Client: What is the target, and where does the binder sit?

Consultant: The target is the polcalcin Ole e 3, a calcium-binding pollen allergen. The binder, a nanobody, is modelled against a mostly helical site that includes loop residues and mixes hydrophobic and charged side chains.

Client: Here is the target sequence: MADDPQEVAEHERIFKRFDANGDGKISSSELGETLKTLGSVTPEEIQRMMAEIDTDGDGFISFEEFTVFARANRGLVKDVAKIF

And here is the starting nanobody: EVQLVESGGGVVQPGRSLRLSCAASGFTLSKYSMHWVRQAPGKGLEWIGNIYPFGVKKYNPSLKSLVTISRDDSTNTLYLQMNSLRAEDTAIYYCARRDDSYYSSDYYFDSWGKGTLVTVSS

Co-folded model of the target and the binder:
Amino acid sequence: MADDPQEVAEHERIFKRFDANGDGKISSSELGETLKTLGSVTPEEIQRMMAEIDTDGDGFISFEEFTVFARANRGLVKDVAKIF
Amino acid sequence: EVQLVESGGGVVQPGRSLRLSCAASGFTLSKYSMHWVRQAPGKGLEWIGNIYPFGVKKYNPSLKSLVTISRDDSTNTLYLQMNSLRAEDTAIYYCARRDDSYYSSDYYFDSWGKGTLVTVSS
């Protein structure tokens, strides 16, 4: 059940960089824009990915949602971490 | 057993297009960052690009306009489309799986194919 503490801390660091107002949520559009700068992606691919992460459909991503995504996509998240 | 088998190489004329395939077995392609890398005669390895599990693609900036990476999840096959081929594109082309665990280096590929030779010659 427990994840590696250093990996969890890195996920928290990345999440906090997006959560500018400190309300515990990040905009799905901000994450989507960061993915566009990382590589080639269509609007449809971004929409599909955001729908999978944003399970309650409110346009925001909680830390819990982000960590589930990060575990499933470690390679992508490691590359995103290098932007910050 | 993890295996990657490239195919589709051969001799082609300059200006033509070619699609390479990489058949994967022993794992699900869509769970990993999958890469294409090539090695021209007498040269080091040159990274071409990768596709992430969600389908986001990243390319070597010098090759971006010439190549497209895609994946067919139903057949567990990775593809490299190459257009407007030139003599400098002559190389052995490899597909490779990156070890995405947190502590692994970005350069660690834990599985490679045997490669497929592309020769661009008039």

Consultant: All structures and outcomes here come from computation, not measurement. Numbering runs sequentially along each chain, without an antibody scheme. Each candidate is built on and compared with the baseline, the best design so far.

Client: What does P53K do in CDR2?

Consultant: It comes out level in the prediction and is not kept. Binder Pro53 only grazes target Asn73, whereas lysine hydrogen-bonds to it. The pose shifts, however: binder Asp100 gains a backbone bond with target Arg74, while binder Arg98 loses its bond to target Gly75. Such gains and losses may cancel.

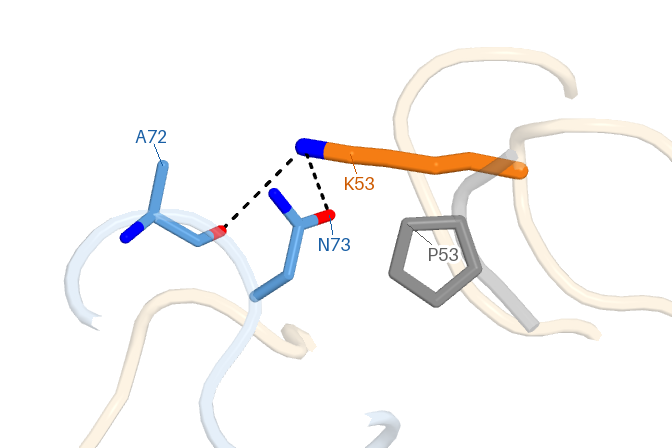
P53K beside target Ala72 and Asn73, with the old side chain gray, the new one orange and target residues blue. These views use one predicted model apiece and draw its polar contacts as dashes; only those that persist from model to model count as bonds in the text.

Client: And G55L, in the same loop?

Consultant: Predicted binding is about the same, so glycine stays. Binder Gly55 brushes target Glu45, and leucine, despite its size, only skims target Ser40, Glu45 and Arg48.

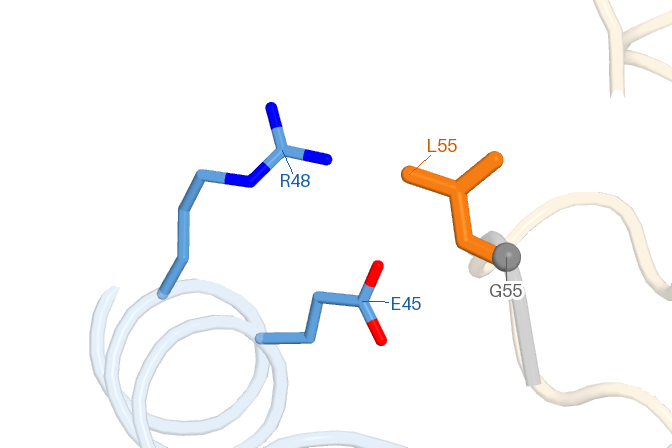
G55L with target Glu45 and Arg48.

Client: How does S104D in CDR3 fare?

Consultant: It is expected neither to help nor to hurt, and is dropped. The backbone bond from binder Ser104 to target Lys78 disappears, and the aspartate lies near the like charge of target Glu10. Binder Asp100 and Tyr102 pick up contacts with that lysine, which may compensate.

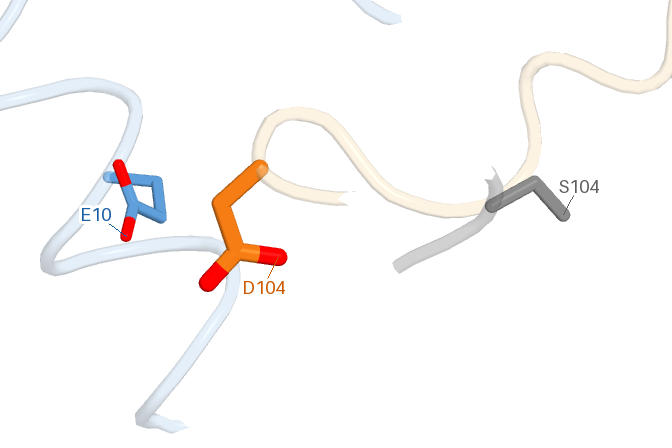
S104D near target Glu10, with the old binder laid onto the new pose.

Client: What about D100W/D106W?

Consultant: This candidate is predicted to bind worse, so the baseline stands. Binder Asp100 originally rests against target Gly75, and binder Asp106 forms a salt bridge with target Lys82. With both tryptophans, the nanobody cannot be placed reliably. Their bulk may be hard to accommodate, but neither can be blamed individually.

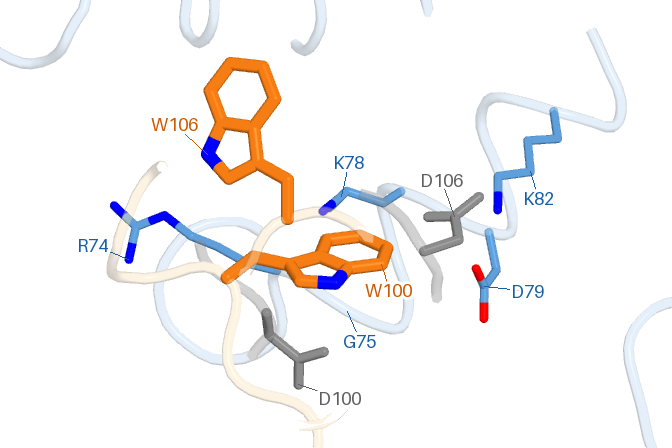
D100W/D106W laid onto the earlier design's pose, with target Arg74, Gly75, Lys78, Asp79 and Lys82.

Client: And D106Y alone?

Consultant: It ties in the prediction and is not adopted. Replacing binder Asp106 removes the salt bridge, but also a like charge near target Asp79. Tyrosine lies against target Lys78 and Lys82 and hydrogen-bonds to the former's backbone, apparently an even exchange.

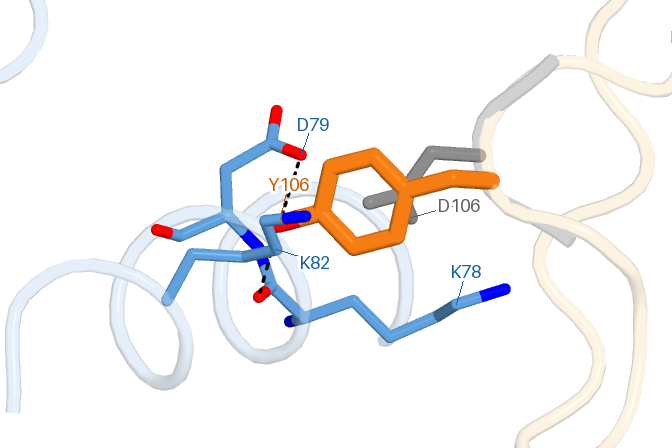
D106Y with target Lys78, Asp79 and Lys82.

Client: What happens with K58F/S104D?

Consultant: The pair comes out behind in the prediction and is discarded. In the baseline, binder Lys58 lightly touches target Leu38 and Gly39, and binder Ser104 bonds through its backbone to target Lys78. The candidate has no trustworthy pose to compare. Since S104D alone is neutral, suspicion falls on the phenylalanine or the combination.

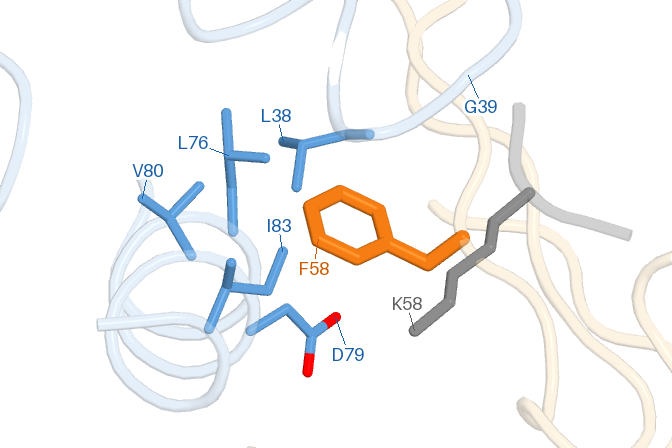
K58F with target Leu38, Gly39, Leu76, Asp79, Val80 and Ile83.

Client: What does D99E do?

Consultant: It leaves predicted binding about where it is, and the baseline stays. Binder Asp99 scarcely reaches target Lys78, and glutamate scarcely reaches target Arg74. Binder Tyr102 and Tyr103 lose some contacts near the target's N-terminus without evident cost.

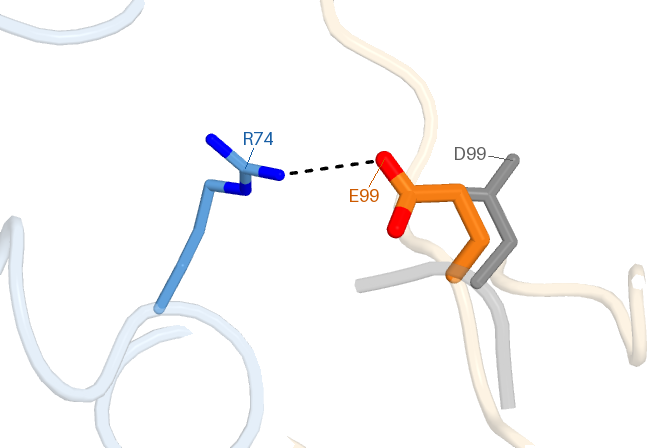
D99E with target Arg74.

Client: And Y102S?

Consultant: The prediction is a draw, so tyrosine remains. Binder Tyr102 lies against target Gln6, Glu7 and Glu10, while serine merely grazes target Lys78. Binder Tyr103 trades target Asp4 for Glu10 and His11, suggesting that this stretch of CDR3 has several comparable arrangements.

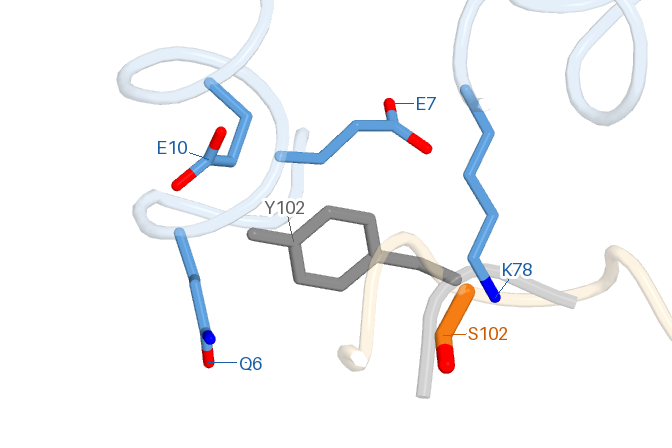
Y102S with target Gln6, Glu7, Glu10 and Lys78.

Client: How about P53K/K58I?

Consultant: This candidate is predicted to bind better, and both substitutions enter the baseline. Binder Ile58 packs against target Leu38, which the old lysine only brushes, while binder Lys53, like the proline, hardly touches target Asn73. The pose shifts, adding hydrogen bonds from binder Asn50 to target Asp79, from the binder's Phe54 backbone to target Arg48, and between the backbones of binder Tyr59 and target Leu38. Binder Tyr52 loses some packing.

Because P53K alone is neutral, isoleucine is the likelier cause, though the two may cooperate. A compact, branched hydrophobic group may fit here better than a charged chain or an aromatic ring.

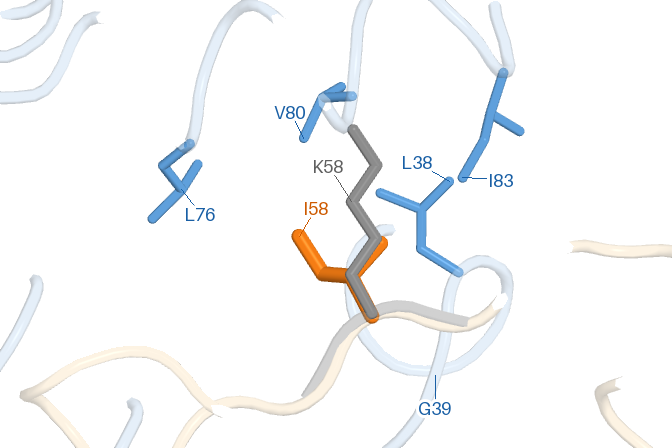
K58I with target Leu38, Gly39, Leu76, Val80 and Ile83, the old binder laid onto the new pose.

Client: What does S105G do in CDR3?

Consultant: It is expected to help and is carried forward. Neither serine nor glycine makes a steady contact with the target, so the contacts do not explain the gain. Glycine might let the loop adopt a more suitable shape.

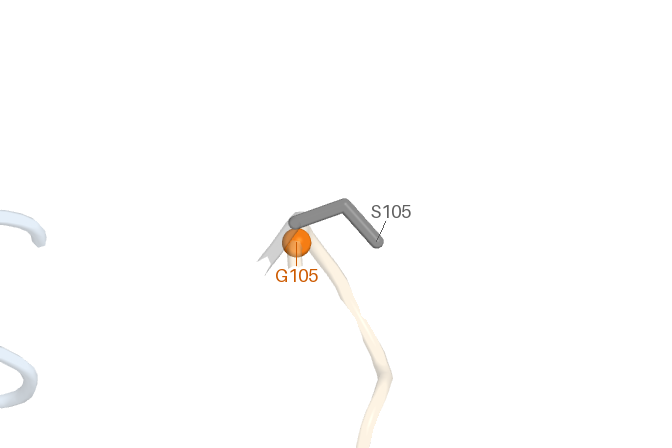
S105G, with no target residue close enough to be drawn.

Client: And V56L in CDR2?

Consultant: That substitution is expected to hurt, so valine stays. In the current baseline, binder Val56 sits against target Leu35. Leucine reaches target Val41 and Met49 as well, but touching more residues need not mean fitting better. The longer side chain may crowd this hydrophobic patch.

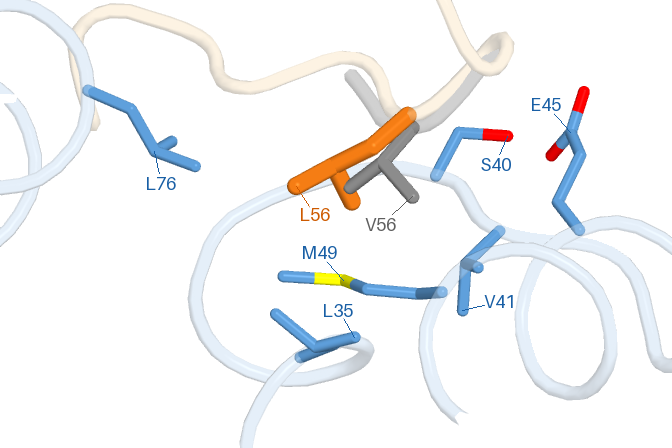
V56L with target Leu35, Ser40, Val41, Glu45, Met49 and Leu76.

Client: How does F54Y compare?

Consultant: It is predicted to bind about equally well and is not kept. Like binder Phe54, tyrosine covers target Met49, Glu52 and Phe69 and bonds through its backbone to target Arg48. It adds packing against that arginine and a hydrogen bond to target Glu52, perhaps offset by the lost salt bridge between binder Lys57 and target Glu45.

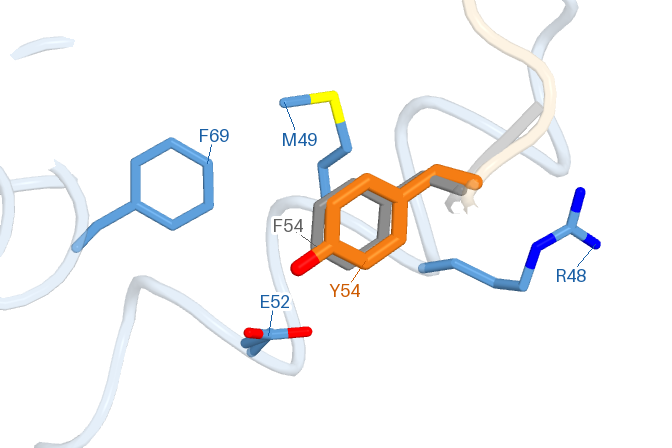
F54Y with target Arg48, Met49, Glu52 and Phe69.

Client: What about Y52L?

Consultant: It comes out even in the prediction, leaving the baseline unchanged. Binder Tyr52 contacts target Leu76 and Asp79, hydrogen-bonding to the latter. Leucine keeps only the Leu76 contact, and binder Asp100 now lies near the like charge of target Asp79. Hydrophobic packing may therefore matter more here than the hydroxyl.

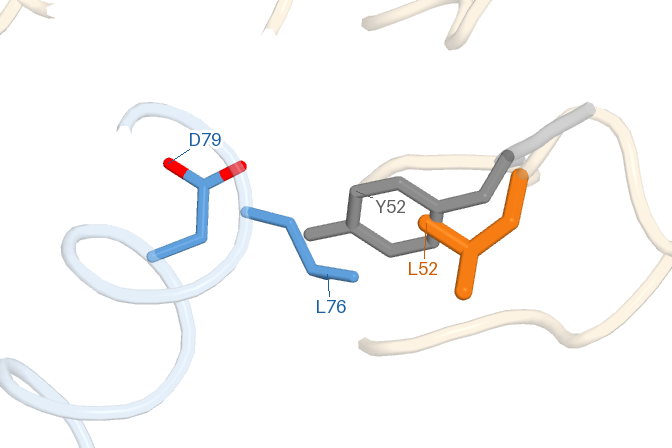
Y52L with target Leu76 and Asp79.

Client: And G55S?

Consultant: It is predicted to bind far worse, so glycine is retained. Serine presses against target Glu45, which binder Gly55 only brushes, but that hardly explains so large a loss. Size alone is no answer, since leucine is tolerated in the starting design. The shifted pose may leave less freedom at this position.

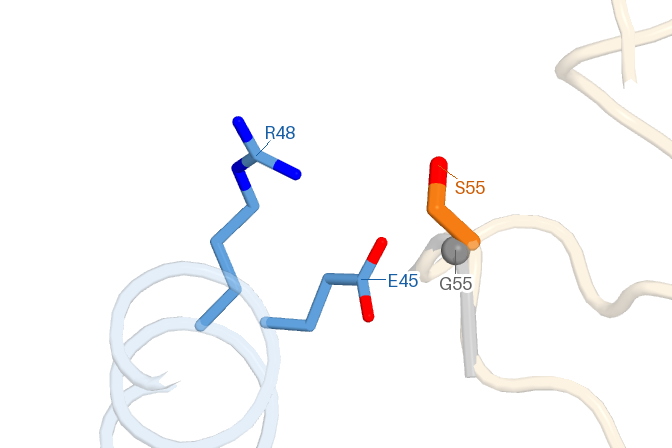
G55S with target Glu45 and Arg48.

Client: What does K57N do?

Consultant: It comes out ahead in the prediction and joins the baseline. Binder Lys57 has a backbone-to-backbone bond with target Ser40 and a salt bridge with target Glu45. Asparagine keeps the former and swaps the latter for another hydrogen bond to Ser40. A short polar side chain may secure this target loop better than a flexible lysine. Elsewhere, binder Lys64 gains contact with target Thr37, and binder Trp47 loses contact with target Ile83.

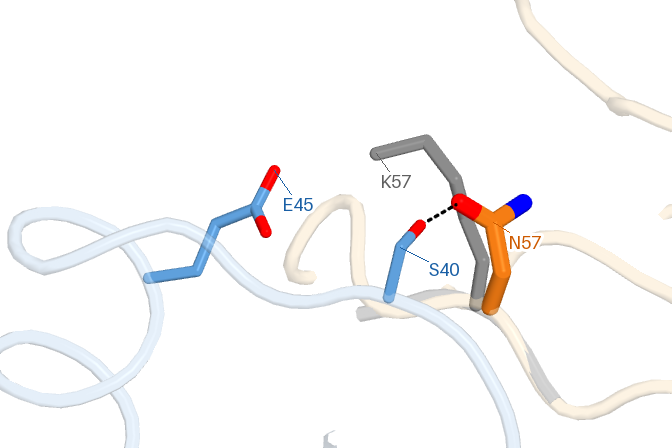
K57N with target Ser40 and Glu45.

Client: How does S101Y in CDR3 fare?

Consultant: It is expected to help and becomes part of the baseline. Binder Ser101 only skims target Arg71, Ala72 and Arg74, whereas tyrosine settles against Ala72. The alanine's small side chain plausibly leaves room for a broad ring to lie on the helix.

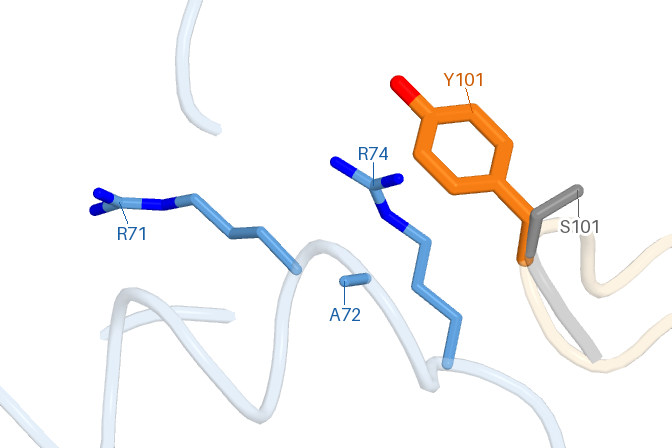
S101Y with target Arg71, Ala72 and Arg74.

Client: Which design is best overall?

Consultant: The one carrying P53K/K57N/K58I/S101Y/S105G. It is predicted to bind far better than the start, with a confidently modelled interface.

Its sequence is: EVQLVESGGGVVQPGRSLRLSCAASGFTLSKYSMHWVRQAPGKGLEWIGNIYKFGVNIYNPSLKSLVTISRDDSTNTLYLQMNSLRAEDTAIYYCARRDDYYYSGDYYFDSWGKGTLVTVSS

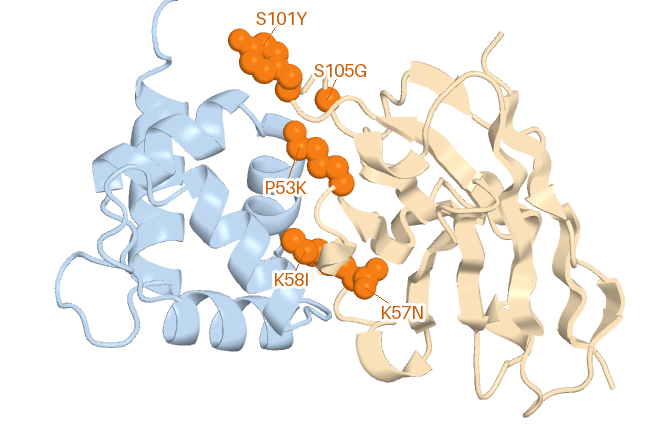
The whole final complex, with the target pale blue, the binder pale orange and side chains that differ from the start as orange spheres.

Client: So what does this target want from a binder?

Consultant: The predictions favor a closely fitted CDR2. Along the target's stretch from Leu35 to Val41, that means a small hydrophobic residue at binder position 56, a short polar one at 57 and a branched aliphatic one at 58, with backbone bonds from binder Asn57 and Tyr59. At binder position 54, either phenylalanine or tyrosine covers target Met49 and Phe69, and at 52 either tyrosine or leucine serves against target Leu76.

Along the target's C-terminal helix, the modelled interface is more polar. Binder Asn50, Tyr52 and Arg98 converge on target Asp79, binder Asp100 bonds to the target backbone from Arg74 to Leu76, and binder Asp106 pairs with target Lys82, although tyrosine is tolerated in its place. In CDR3, the predictions also favor tyrosine at 101 and glycine at 105, while single substitutions at 99, 102 and 104 make little difference.

They disfavor serine at binder position 55 most strongly, and also leucine at 56 and the pairs D100W/D106W and K58F/S104D. An added contact or hydrogen bond is not enough by itself, so weigh each against the room available and what is lost elsewhere.